Interviewer: Our target is a glyoxalase-like domain-containing protein from Rhodobacterales, and the binder is a 76-residue minibinder.

Target: MLRFDHIAVGCATLEQGAAYVADKTGLAIPVGGEHPMMGTHNLLMSLGIDTFFEVIAINPSAPKPSHYRWFGLDDAQFPSAKPHSWILSSDNLDEDLAKAKSLGLDLGTPTTQTRGGLTWRFAVREDGTIPLSGAAPMIMEWPDMPDHPAAKMMNLGAKINLVKIRTPHAEILNNLLNTLGNGNMPVEITDSPDTKLTATLNLNEGREVVLD

Starting design: MKKYTLEDLKKMFEKTMDAKESGDDEKYTKYFKKFKEIAEDLDIPDDILRTLEDSDAAYAKKFFKQYIKYFKEEQK

Structure prediction before any mutation:
């Protein structure tokens, strides 16, 4: 079963992504960590006890891996930072990957990832891409642990309101969520000739901001 | 009992940022080392220190102001 886990802003550098988020929200997001296997690094903040916000970029200090980087980052171009991907967590990653494949969606194969002392499984396609021109979710599985990692991230008062996905592939994505989802996702998928992700956040004092 | 106070932390942060903005690398290194000592005594997480170290002065000041507000609310 899949649940909403986090939204990721993609960017050419973390400095670009940080500036984008500060411009849109007024928030400065702390350093998250590094992903040695994928040659990426991120900024992270909590959006609640079990959801978070990510800004991710290729780490210029990391050696180029012998495989493609996740998030489609080897092929992505970011003239500006933007909402890039949405990530769902699974309680049985192998089962959910097989079910997604039976629905016509190849979300990749499990890889083991580490960041600091945390190890988790994340499904990555062999070419590192996100299916459906970036409209598909990526899926992953946290280990057995007492608290979701978001519970230890800095809480700046931001909460997820809505992830809106416009795509010519709305039917297959709605099938995925109806079949595998927990029925409680802040996600809206609409039919459109082009793919675009938009994230709406609720901030302190009733402010609502749109990342597009 | 902690050796330092939150006010000690804020004061050293201001000195550290003044040195960074003036381009005085020797003072910056000295003051940031003291700032880290104070932060460690107050149990401030390493990712906060890394964020401040990795940022330009404008971003670091914004982040620190936010963090101090977050720190105070977490103590409630």
């Amino acid at each position: 079963m899949l649940r909403f886990d986090h939204i990721a802003v993609g960017c050419a550098t973390l400095e670009q992504g940080a500036a984008y988020v500060a411009d849109k929200t007024g928030l400065a997001i702390p350093v998250g960590g590094e992903h040695p296997m994928m040659g990426t690094h991120n900024l992270l903040m909590s959006l609640g006890i079990d959801t978070f916000f990510e800004v991710i970029a290729i780490n210029p200090s990391a050696p180029k891996p012998s495989h493609y980087r996740w998030f489609g980052l080897d092929d992505a171009q970011f003239p500006s930072a933007k909402p890039h991907s949405w990530i769902l967590s699974s309680d049985n990653l192998d089962e959910d990957l097989a079910k997604a494949k039976s629905l016509g969606l190849d979300l990749g194969t499990p890889t083991t990832q580490t960041r600091g002392g945390l190890t988790w499984r994340f499904a990555v396609r062999e070419d590192g891409t996100i299916p459906l021109s970036g409209a598909a979710p990526m899926i992953m599985e946290w280990p057995d642990m007492p608290d979701h990692p978001a519970a230890k991230m800095m809480n700046l008062g931001a909460k997820i309101n809505l992830v809106k996905i416009r795509t010519p592939h709305a039917e297959i994505l709605n099938n995925l969520l109806n079949t595998l989802g927990n029925g409680n996702m802040p996600v809206e998928i609409t039919d459109s000739p082009d793919t675009k992700l938009t994230a709406t956040l609720n901030l302190n004092e009733g402010r609502e901001v749109v990342l597009d | 009992m902690k050796k330092y106070t939150l006010e000690d932390l804020k004061k050293m942060f201001e000195k550290t940022m003044d040195a960074k903005e003036s381009g005085d690398d020797e003072k910056y290194t000295k003051y940031f080392k003291k700032f880290k000592e104070i932060a460690e005594d107050l149990d401030i997480p390493d990712d906060i220190l890394r964020t401040l170290e990795d940022s330009d002065a404008a971003y670091a000041k914004k982040f620190f102001k936010q963090y101090i507000k977050y720190f105070k609310e977490e103590q409630k």

How does the binder sit?

Designer: Mostly against two target loops. On binder helix 4, Tyr59, Lys62, Phe63 and Gln66 gather around the target's Ala28, while Phe63, Tyr67 and Tyr70 meet its Met154. The binder's Tyr59, Gln66 and Thr51, the last on helix 3, hydrogen-bond to the target backbone at Ile29, Ala28 and Val31, respectively. All structures and outcomes here are computed, with no experimental confirmation.

Interviewer: Taking mutations in the binder, what about glutamate in place of Gln66 and phenylalanine in place of Tyr70?

Designer: Predicted binding is far weaker, with no reliable pose. Gln66's amide can donate a hydrogen bond to the target backbone, which glutamate ordinarily cannot. Position 70 also loses its hydroxyl near the target's Met154 and Asn155, so either mutation could be responsible.

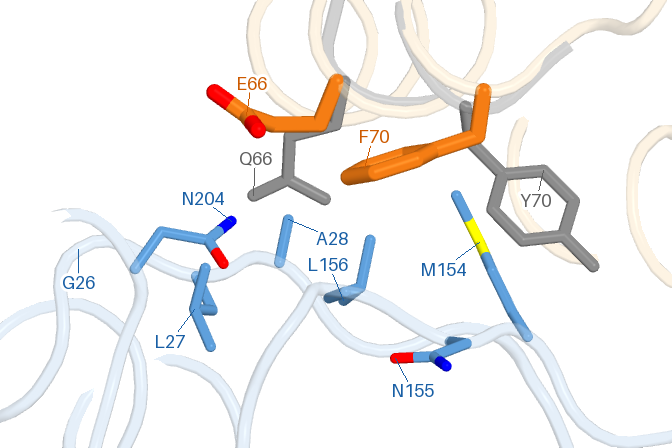
Glutamate 66 and phenylalanine 70 overlaid on the earlier pose near Ala28 and Asn155, with old side chains gray, new ones orange and target residues blue. Throughout, dashed lines are the polar contacts of just the one model drawn; the text counts only contacts that most of the models share.

Interviewer: Phenylalanine in place of Tyr59, histidine in place of Lys62 and tyrosine in place of Gln66?

Designer: That scores far below the starting design and finds no convincing placement. All three original residues lie against the target's Ala28, and removing Tyr59's hydroxyl and Gln66's amide plausibly costs two backbone hydrogen bonds.

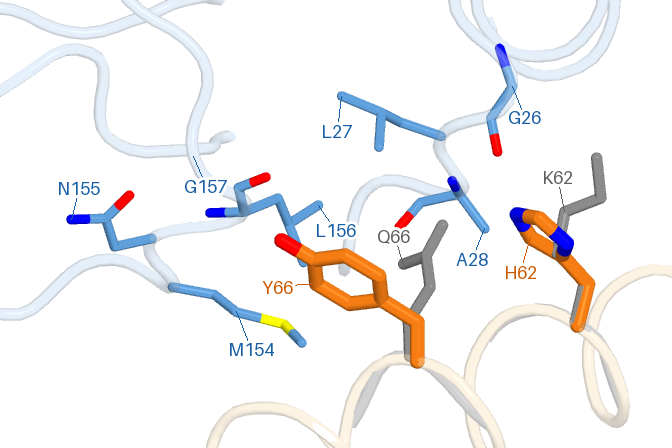
Tyrosine 66 and histidine 62 overlaid on the earlier pose near Gly26 and Ala28.

Interviewer: On helix 3, glutamate in place of Asp47 and leucine in place of Arg50?

Designer: Predicted binding is stronger, making this variant the incumbent. Both positions still only graze the target's Val31, with Glu47 also brushing Gly32. Leucine may suit a nonpolar neighbor better than arginine does, but such faint contacts explain little.

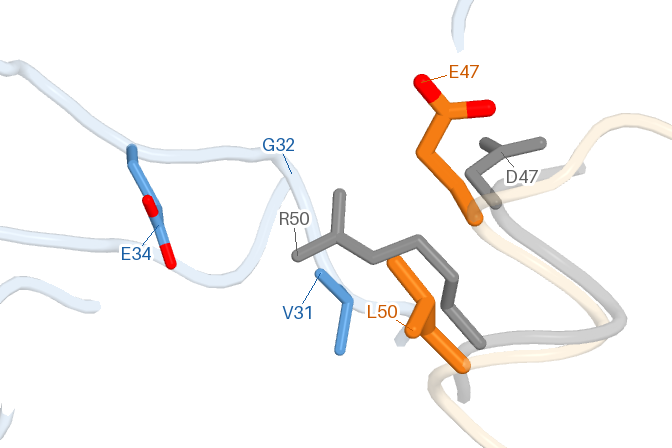
Glutamate 47 and leucine 50 beside Val31 and Gly32.

Interviewer: Leucine in place of Glu47, tryptophan in place of Asp54 and phenylalanine in place of Gln66?

Designer: The variant falls far below the incumbent, and its pose is uncertain. Glu47 and Asp54 hardly reach the target, whereas Gln66 nestles against its Leu27, Ala28 and Leu156. Phenylalanine cannot supply Gln66's hydrogen bond, which may be the main cost.

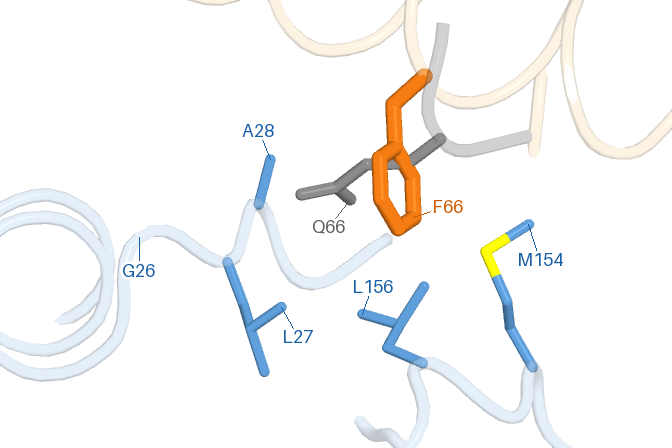
Phenylalanine 66 near Leu27, Ala28 and Leu156.

Interviewer: Alanine in place of Glu47, tyrosine in place of Lys62 and leucine in place of Gln66?

Designer: Much weaker predicted binding, without a dependable pose. In the incumbent, Lys62 hydrogen-bonds to the backbone of the target's Gly26, so this variant replaces two polar links to one loop.

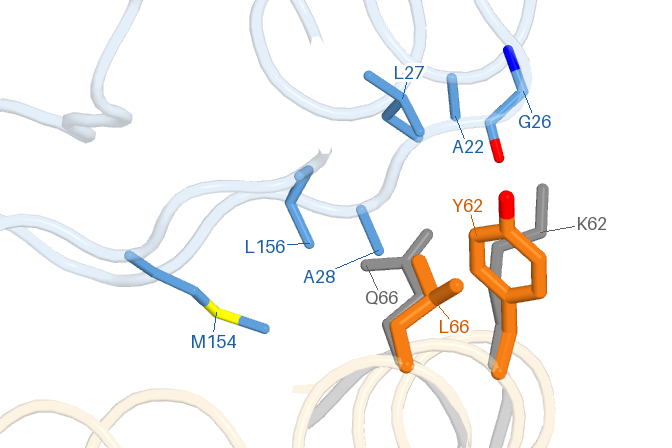
Leucine 66 and tyrosine 62 overlaid on the earlier pose near Gly26 and Ala28.

Interviewer: Leucine in place of Tyr59 and lysine in place of Tyr70?

Designer: It scores well below the incumbent, with no clear docking position. Leucine cannot make Tyr59's bond to the target's Ile29, and flexible, charged lysine is probably a poor substitute for a ring against its Met154.

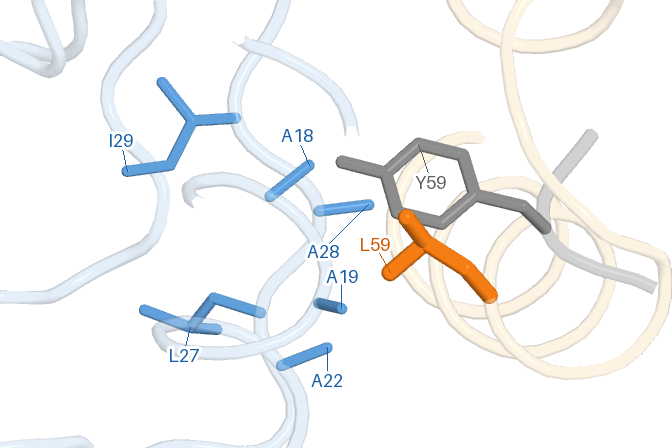
Leucine 59 near Ala18, Ala28 and Ile29.

Interviewer: Serine in place of Phe63 and arginine in place of Gln66?

Designer: Predicted binding weakens sharply, leaving the pose unresolved. Phe63 covers the target's Ala28, Ile29, Pro30 and Met154, a nonpolar patch that small, polar serine would likely leave exposed. Arginine can donate hydrogen bonds but may be too long for Gln66's spot.

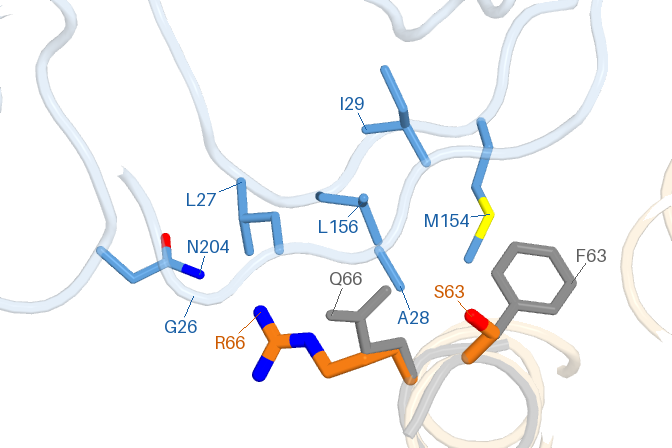
Arginine 66 and serine 63 overlaid on the earlier pose near Ala28 and Met154.

Interviewer: Methionine in place of Phe63, with leucine in place of both Gln66 and Tyr70?

Designer: This lands far below the incumbent, with no trustworthy pose. Nonpolar side chains might seem suited to the target's Ala28 and Met154, but these remove two rings and Gln66's hydrogen bond together.

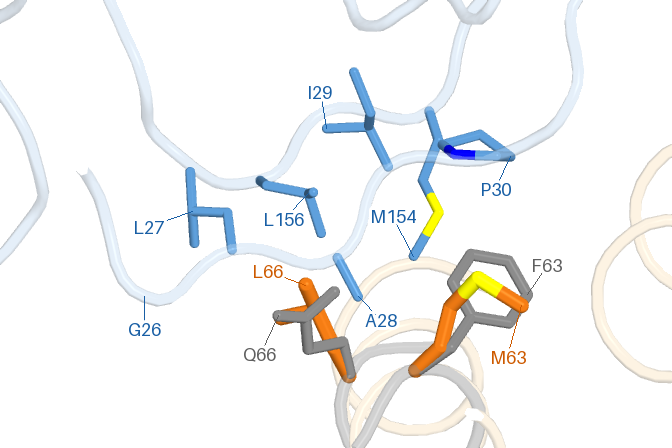
Leucine 66 and methionine 63 overlaid on the earlier pose near Ala28, Pro30 and Met154.

Interviewer: Asparagine in place of both Glu47 and Tyr70, with glutamate in place of Gln66?

Designer: Predicted binding is much weaker, and no placement is convincing. Glutamate again lacks the donor for the target's Ala28, while asparagine offers less surface than tyrosine to Met154 and Asn155.

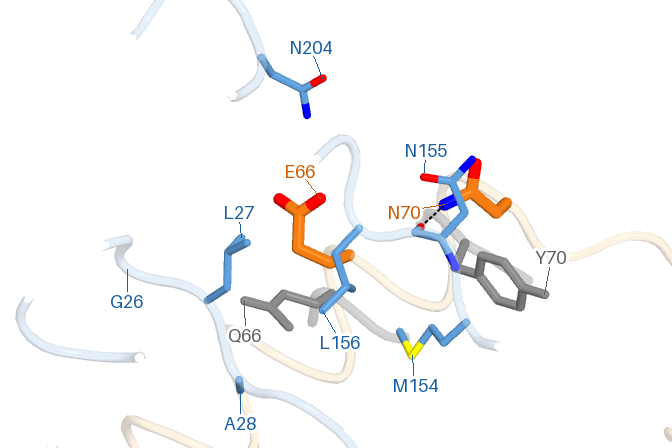
Glutamate 66 and asparagine 70 near Ala28, Met154 and Asn155.

Interviewer: Aspartate in place of Glu47 and alanine in place of Gln66?

Designer: The pair scores far below the incumbent and has no settled pose. The starting design docks with aspartate at 47, so suspicion falls on alanine, which is too short for Gln66's packing and has no amide.

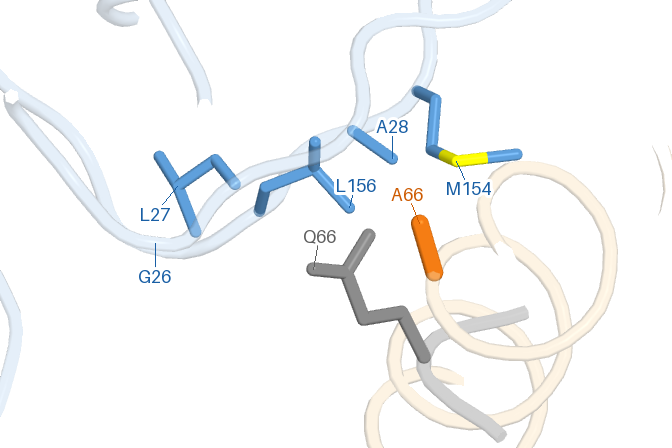
Alanine 66 near Leu27, Ala28 and Leu156.

Interviewer: Lysine in place of Asp54 and phenylalanine in place of Tyr67?

Designer: This scores above the incumbent and replaces it. Phe67 still rests on the target's Met154, so that contact seems not to need a hydroxyl. Asp54 skims the target's Val31, while Lys54 has no consistent partner. The contacts leave the gain unexplained.

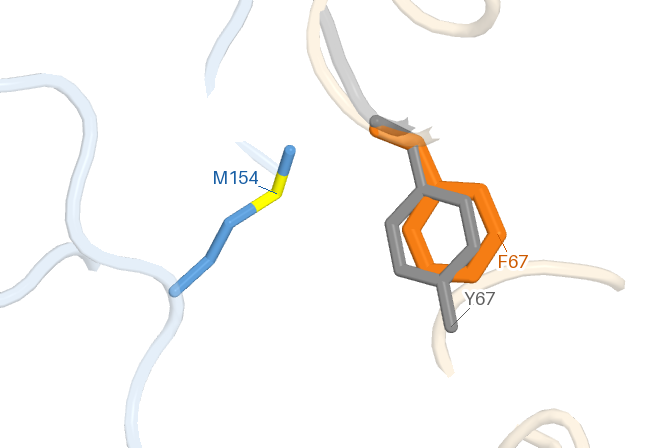
Phenylalanine 67 beside Met154.

Interviewer: Valine in place of Leu50, methionine in place of Thr51 and threonine in place of Tyr70?

Designer: Predicted binding drops a long way, and the pose is doubtful. Leu50 now leans on the target's Val31, which valine may struggle to reach. Methionine lacks Thr51's hydroxyl for bonding to that residue, and Tyr70's ring goes too.

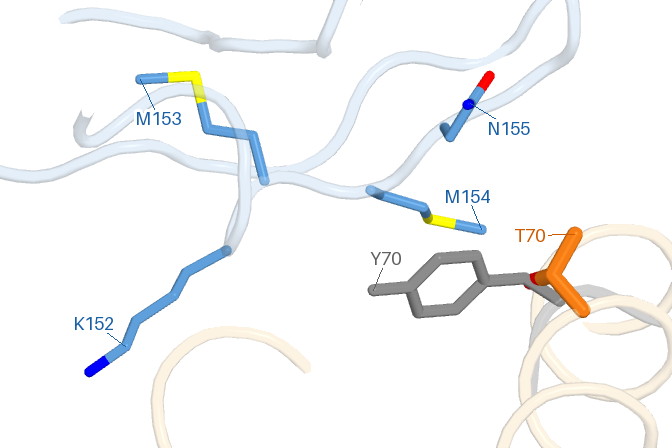
Threonine 70 overlaid on the earlier pose near Met154 and Asn155.

Interviewer: Leucine in place of Tyr59 and methionine in place of Tyr70?

Designer: It scores far below the incumbent, though it does dock. Leu59 keeps the target's Ala28 but loses Ala18 and the hydrogen bond to Ile29. Met70 keeps Met154 but loses Asn155, and the binder's Phe67 slips off Met154. The tyrosines' reach appears to matter.

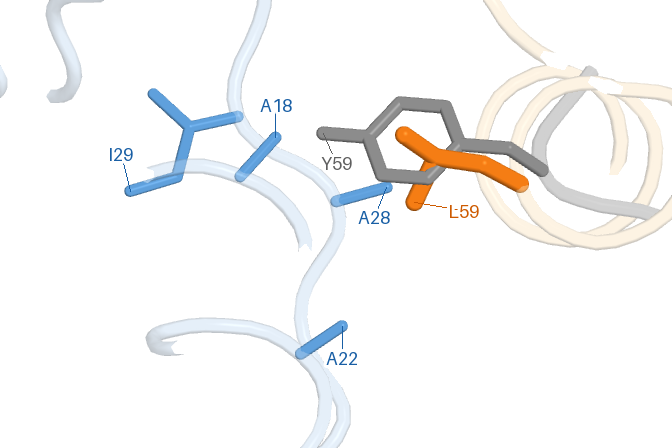
Leucine 59 near Ala18, Ala28 and Ile29.

Interviewer: Tyrosine in place of Glu47, and valine in place of both Ile48 and Phe63?

Designer: Predicted binding strengthens, giving a new incumbent. Where Glu47 makes only glancing contact, Tyr47 lies against the target's Pro30, Met153 and Met154. Val63 keeps Ala28 and Pro30 but gives up Met154, so the new ring may compensate for the old. Position 48 stays out of steady contact.

Elsewhere, the binder's Lys54 gains a salt bridge to the target's Glu34, Tyr59 adds packing against Ile29, and Thr51 shifts its packing from Pro30 to Val31. Lys62 leaves Ala28, and Tyr70 leaves Met154. No single mutation can take the credit.

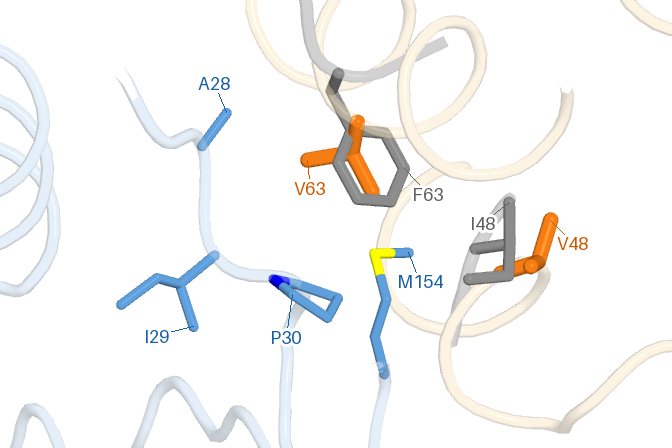
Valines 63 and 48, with the target's Ala28, Pro30 and Met154.

Interviewer: Leucine in place of both Thr51 and Tyr70?

Designer: That falls far below the incumbent, with no credible pose. Leucine's side chain cannot reproduce Thr51's hydrogen bond to the target's Val31, and it may fit Asn155 less well than Tyr70 does.

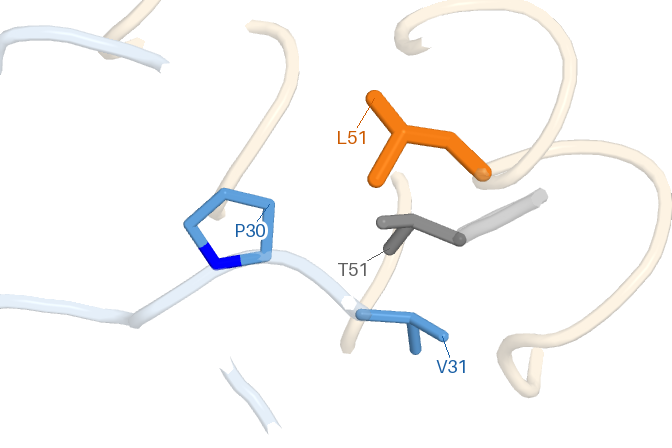
Leucine 51 beside Pro30 and Val31.

Interviewer: Which design comes out best overall?

Designer: The one carrying Tyr47, Val48, Leu50, Lys54, Val63 and Phe67. Its predicted binding is far stronger than the starting design's, and its interface is modelled with confidence.

Final design: MKKYTLEDLKKMFEKTMDAKESGDDEKYTKYFKKFKEIAEDLDIPDYVLLTLEKSDAAYAKKVFKQFIKYFKEEQK

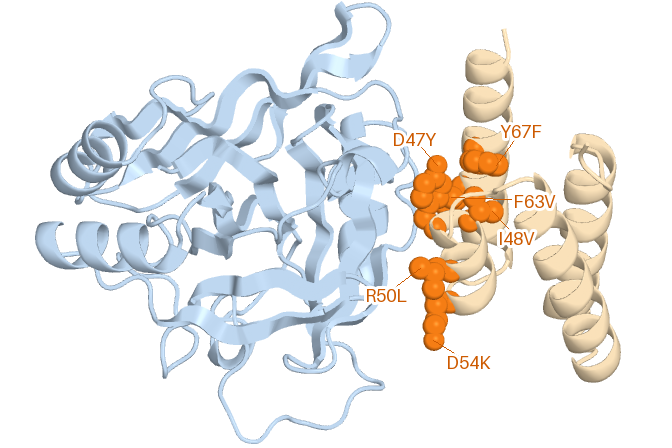
The final complex, with the target pale blue, the binder pale orange and side chains that differ from the start as orange spheres.

Interviewer: What does this target want from a binder?

Designer: The predictions favor hydrogen bonds to its loop backbone: binder Gln66 to Ala28, Tyr59 to Ile29 and Thr51 to Val31. Around those, they favor rings at binder positions 47 and 67 against the target's Met154, tyrosine at 70 against Asn155, leucine at 50 against Val31 and lysine at 54 facing Glu34. Position 63 suits a nonpolar residue, with valine sufficient alongside Tyr47.

They argue against replacing Thr51, Tyr59, Gln66 or Tyr70, including with purely nonpolar side chains. Every variant that alters one scores far lower, although each carries other mutations too, so their individual importance remains an inference.